The surface this binder covers is a cluster of glycine-rich loops, flanked by a helix bearing hydrophobic side chains. It belongs to a flavodoxin-like domain-containing protein from Methanomicrobiales.

Target sequence: MKVLVVFFTWKGHTERLAHALARKLGTEAIRIEPVVDPGKHIGRMGLKALLGGKAEIKPIKRDMSDIDHLVIATPVWSGNLPPYTRQYLSDLSGCAGKNFSVLAEMGGSGAARVIQKAREILEAEGMEFVASIVTVEKDVEEGRFDTILDEFAEKVQAG

The starting 64-residue minibinder: MDFVAVLIIYEDSSDLFLLVDNEEGKKKAREIAEKALKKGRKVAVFLVKNLKTKIPESFILKFS

Every structure and outcome here comes from computational prediction, with nothing measured at the bench. Each step mutates the running best, and only improvements carry forward.

## Position 46

Does methionine in place of Phe46 compromise binding relative to the starting design? No, the predictions are about level. Either side chain rests against target Gly43, so the aromatic ring seems dispensable.

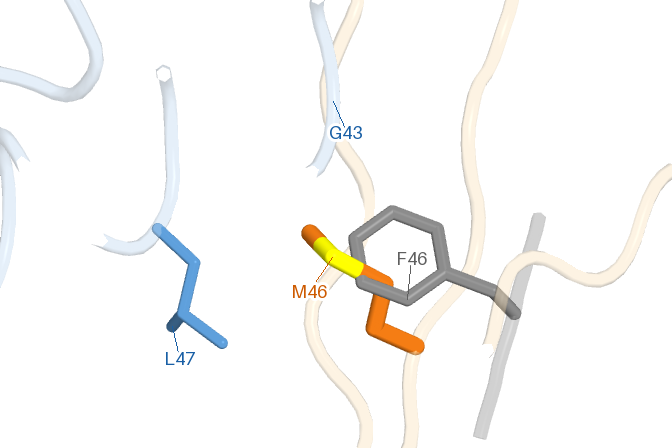
Methionine (orange) in place of Phe46 (gray), with target Gly43 and Leu47 (blue). The close-ups each come from a single predicted structure, whose polar contacts are dashed; a bond that most other predictions lack is treated as absent in the text.

## Position 11

How does serine in place of Glu11 look? Unremarkable, with predicted binding essentially unchanged. This loop residue gives up contact with target Lys11, keeps His13 and adds a backbone hydrogen bond to Glu137.

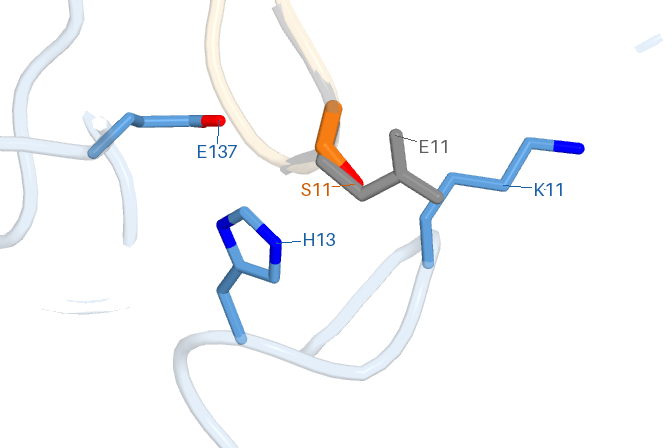
Serine in place of Glu11, with target Lys11, His13 and Glu137.

## Position 3

Should arginine in place of Phe3 go into affinity maturation? It's optional, as modelled binding seems unaffected. Neither residue makes steady target contact from this spot on the first strand.

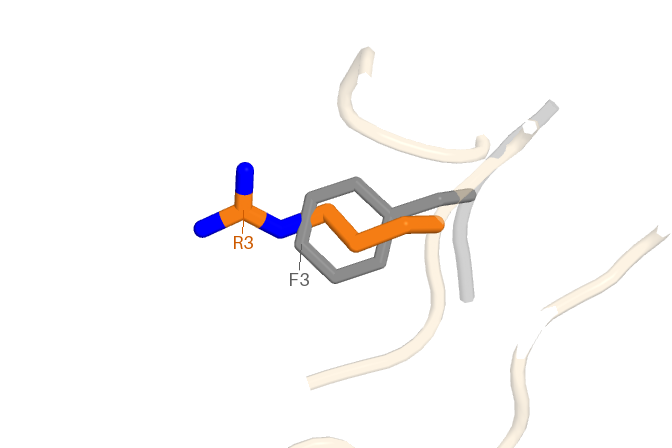
Arginine in place of Phe3, with no target residue nearby.

## Position 12

Does arginine in place of Asp12 compromise binding? Yes, severely, the model predicts. The aspartate hydrogen-bonds to target Thr9 and Thr14 and to the backbone from Trp10 through Thr14. Such a loop suits a small carboxylate and probably cannot cradle a long, positive side chain. The variant has no reliable docked structure.

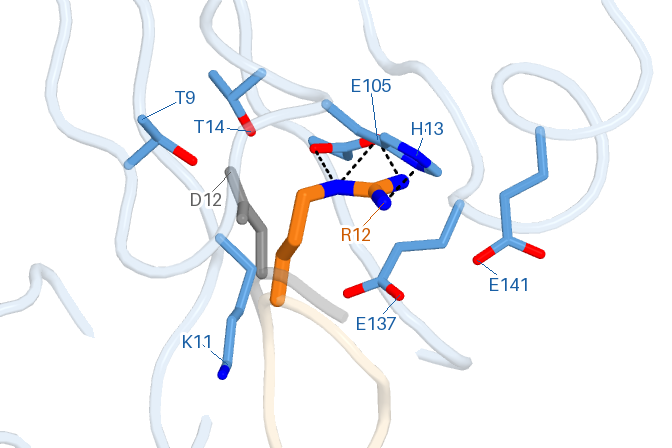
Arginine in place of Asp12, with target Thr9, His13 and Thr14.

## Positions 10 and 62

How do lysine in place of Tyr10 and arginine in place of Lys62 look? Very poor: predicted binding deteriorates sharply, and the binder's placement becomes uncertain. Tyr10 lies against target Gly107 and Glu137 and hydrogen-bonds to Gly108's backbone, while binder Lys62 has no steady contact. Losing the tyrosine is the likelier cause, though neither mutation is tested alone.

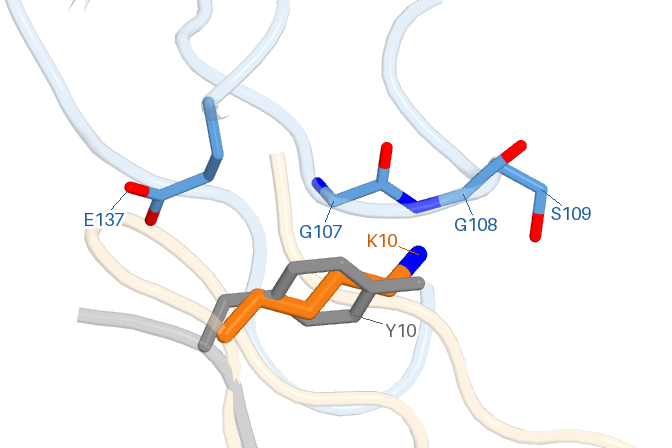
Lysine in place of Tyr10, overlaid on the earlier pose, with target Gly107, Gly108 and Glu137.

## Positions 12 and 14

Should leucine in place of Asp12 and arginine in place of Ser14 go forward? No, they greatly undermine predicted binding and leave no trustworthy pose. Leucine cannot reproduce the aspartate's side-chain hydrogen bonds, and arginine might disturb the second strand's backbone pairing with target Val76 and Ser78. Either could contribute.

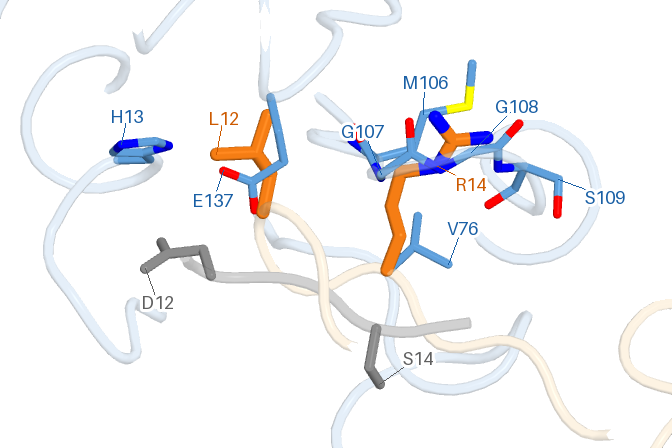
Leucine and arginine in place of Asp12 and Ser14, overlaid on the earlier pose, with target His13 and Val76.

## Positions 10 and 13

Do threonine in place of Tyr10 and tryptophan in place of Ser13 compromise binding? Yes, it is predicted to weaken, with no clear docking arrangement. Ser13 nestles against target Val76 and Met106, hydrogen-bonding to Glu137 and Gly107's backbone. Tryptophan may fit badly there, but the missing tyrosine ring could also matter.

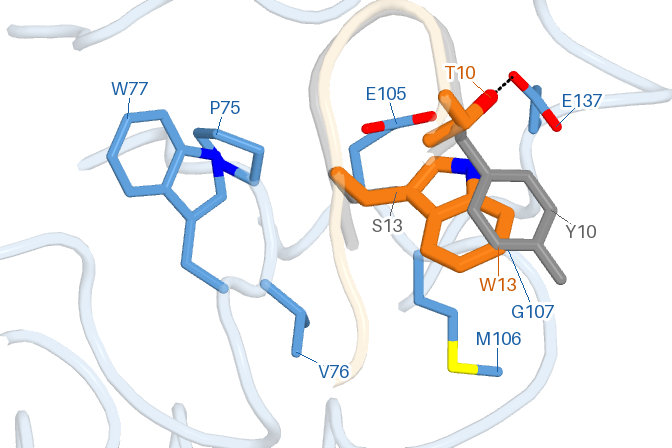
Threonine and tryptophan in place of Tyr10 and Ser13, with target Met106, Gly107 and Glu137.

## Positions 10 and 18

How do leucine in place of Tyr10 and phenylalanine in place of Leu18 look? Poor, as computed binding declines. Leu10 still touches target Gly107 and Glu137 but lacks the hydrogen bond to Gly108. Binder Phe18 keeps the contact with target Leu50. Packing also shifts elsewhere, so the cause is unresolved.

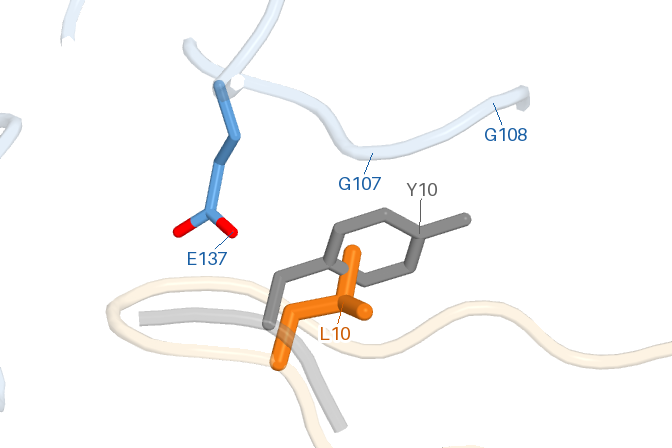
Leucine in place of Tyr10, with target Gly107, Gly108 and Glu137.

## Position 13

Does asparagine in place of Ser13 belong in affinity maturation? No, it lowers predicted binding, and the model cannot place the binder with confidence. Although polar, the amide may have the wrong geometry to reproduce serine's hydrogen bonds to target Gly107 and Glu137.

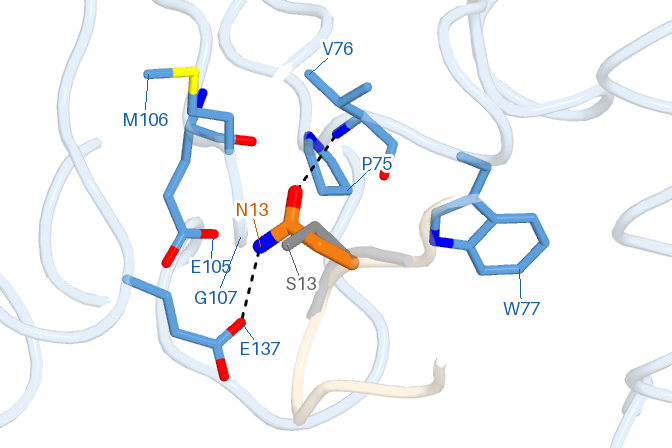
Asparagine in place of Ser13, with target Met106, Gly107 and Glu137.

## Position 16

Does proline in place of Leu16 compromise binding? No, it's a predicted improvement and becomes the running best. This second-strand residue trades target Leu47 for Gly79 while keeping Leu50 and Ser78. Nearby, binder Ser14 gains a hydrogen bond to target Ser78, and binder Asp15 settles against target Gly108. Some contacts elsewhere are lost, but a more compact residue may seat the strand better.

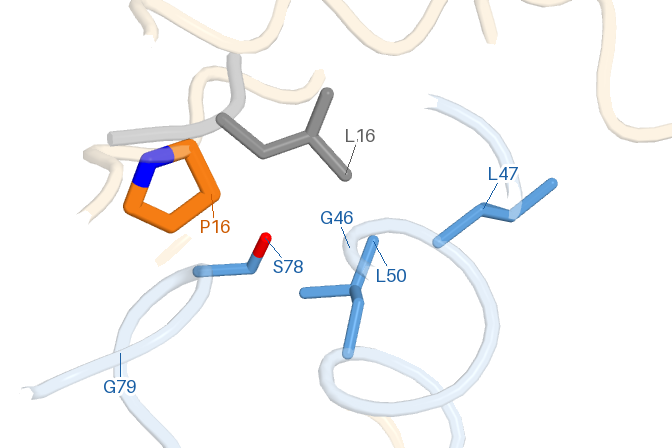
Proline in place of Leu16, with target Leu47, Leu50, Ser78 and Gly79.

## Positions 14 and 16

How do glutamine in place of Ser14 and valine in place of Pro16 look? Promising: modelled binding improves, and both enter the running best. Gln14 retains the backbone pairing with target Val76 and Ser78 and adds packing against Trp77. Binder Val16 touches only target Ser78. Glutamine's reach and valine's preference for strands could each help, but their effects aren't separated.

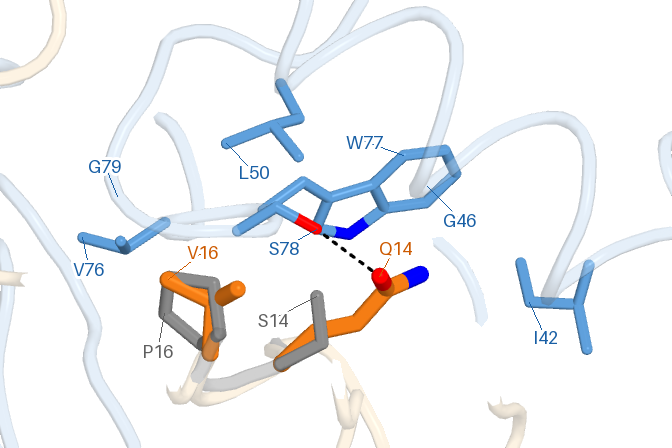
Glutamine and valine in place of Ser14 and Pro16, with target Val76, Trp77 and Ser78.

## Position 13 again

Should arginine in place of Ser13 go forward? No, predicted binding falls steeply. Arginine forms a salt bridge with target Glu137 but loses serine's hydrogen bond to Gly107. Binder Ile9, Tyr10 and Asp12 each lose a contact too, suggesting that the charge pair comes at the cost of the loop's fit.

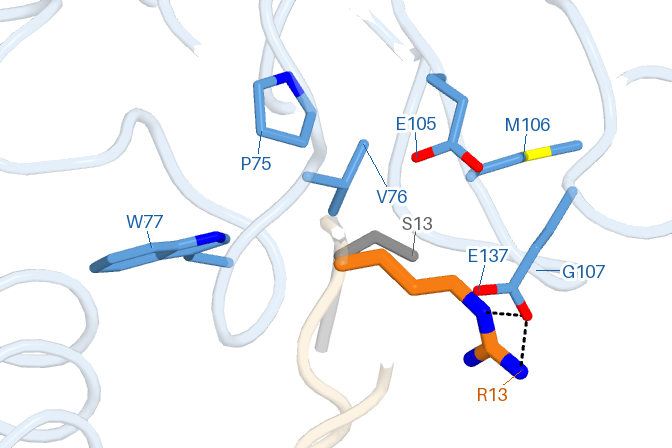
Arginine in place of Ser13, with target Met106, Gly107 and Glu137.

## Position 55

Does phenylalanine in place of Ile55 compromise binding? No, the prediction roughly matches the running best. This loop residue keeps target Leu50 and also reaches Arg113, but the extra contact brings no evident benefit.

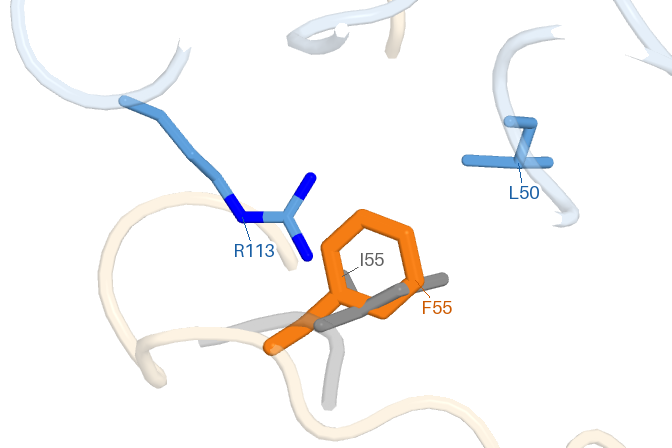
Phenylalanine in place of Ile55, with target Leu50 and Arg113.

## Position 7

How does lysine in place of Leu7 look? Very poor, with far weaker predicted binding and no dependable pose. Leucine extends from the first strand onto Gly46 in the target's helix, where the hydrophobic surroundings probably disfavor a charge.

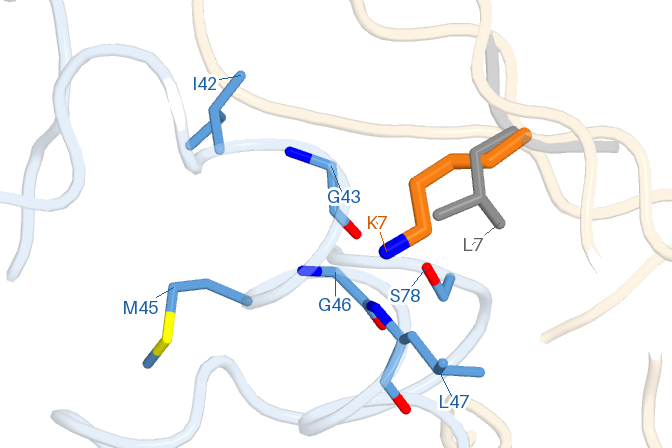
Lysine in place of Leu7, overlaid on the earlier pose, with target Ile42, Gly46 and Leu47.

## Position 61

Should isoleucine in place of Leu61 go into affinity maturation? There's no need, since computed binding hardly moves. The swap is conservative, and neither loop residue steadily touches the target.

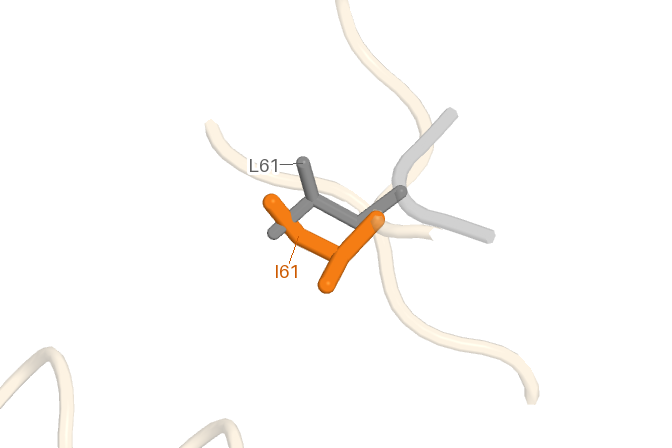
Isoleucine in place of Leu61, with no target residue nearby.

## Positions 7 and 54

Do methionine in place of Leu7 and proline in place of Lys54 compromise binding? Yes, it is expected to weaken. Met7 keeps target Gly46 and adds Leu47, while binder Pro54 preserves the backbone hydrogen bond to target Arg113. These contacts don't explain the decline.

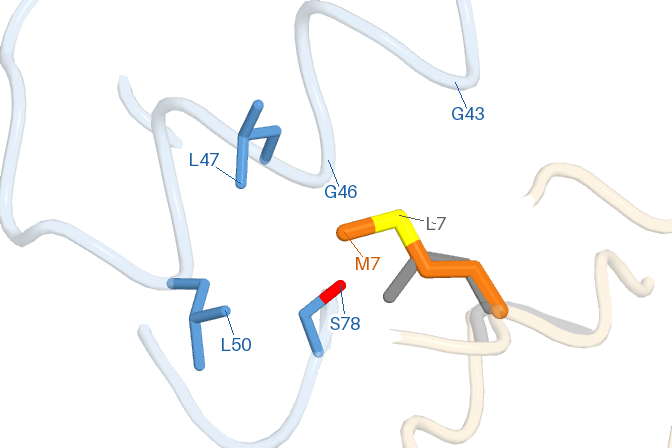
Methionine in place of Leu7, with target Gly46 and Leu47.

## Position 54

How does glutamate in place of Lys54 look? Unremarkable: predicted binding stays about the same. Despite their opposite charges, glutamate only grazes target Arg113, and the backbone hydrogen bond to it disappears.

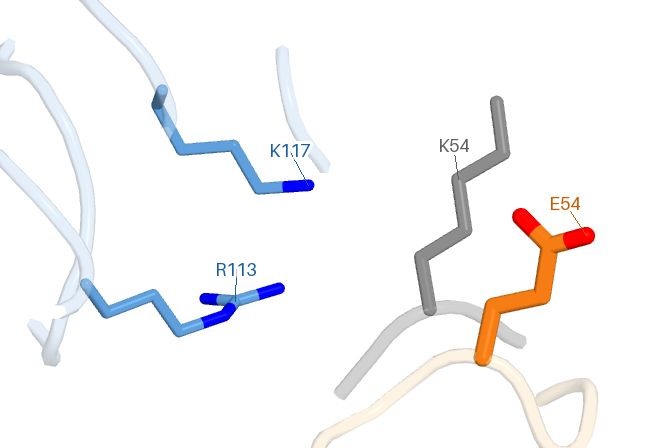
Glutamate in place of Lys54, with target Arg113 and Lys117.

## Back to position 13

Should glutamate in place of Ser13 go forward? It's optional, with modelled binding little changed, so serine stays. Glutamate loses serine's hydrogen bonds and sits near the target's acidic Glu105 and Glu137, but a new hydrogen bond to target His13 may compensate. Size alone evidently doesn't govern this position.

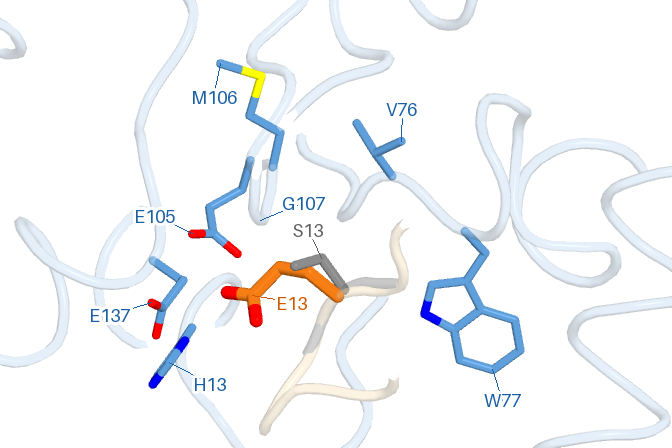
Glutamate in place of Ser13, with target His13, Glu105 and Glu137.

## What this target wants

The overall best design carries glutamine in place of Ser14 and valine in place of Leu16. It is predicted to bind far better than the start, with a confidently modelled interface.

Its sequence: MDFVAVLIIYEDSQDVFLLVDNEEGKKKAREIAEKALKKGRKVAVFLVKNLKTKIPESFILKFS

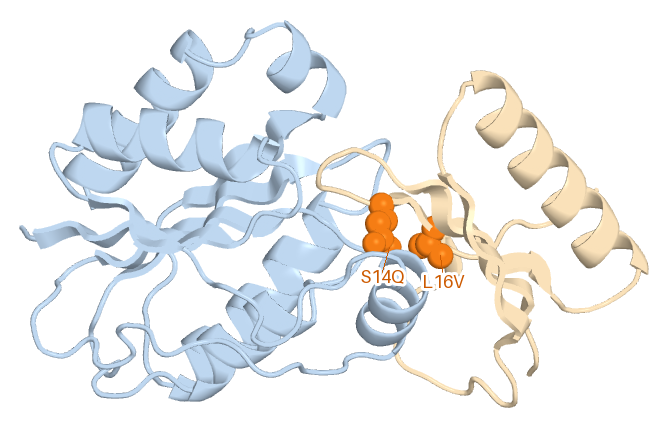
The final complex, with the target pale blue, the binder pale orange and the mutated side chains as orange spheres.

The predictions favor a binder anchored by Asp12, whose carboxylate is held by the target's Thr9 to Thr14 segment. Beside it, they favor Tyr10 lying against target Gly107, although that evidence comes only from paired mutations. Binder position 13 accepts serine or glutamate, each with its own hydrogen bonds.

The gains come on the second strand, along target Val76 to Gly79. Position 16 does better with proline than leucine, and the combination of Gln14 and Val16 does better still. Against the target's helix, binder position 7 is best left as a hydrophobic leucine.

The predictions argue against positive side chains at binder positions 7, 12 and 13, probably also at 10, and against asparagine at 13. Positions 3, 11, 46, 54, 55 and 61 tolerate the single mutations tried, without any clear gain.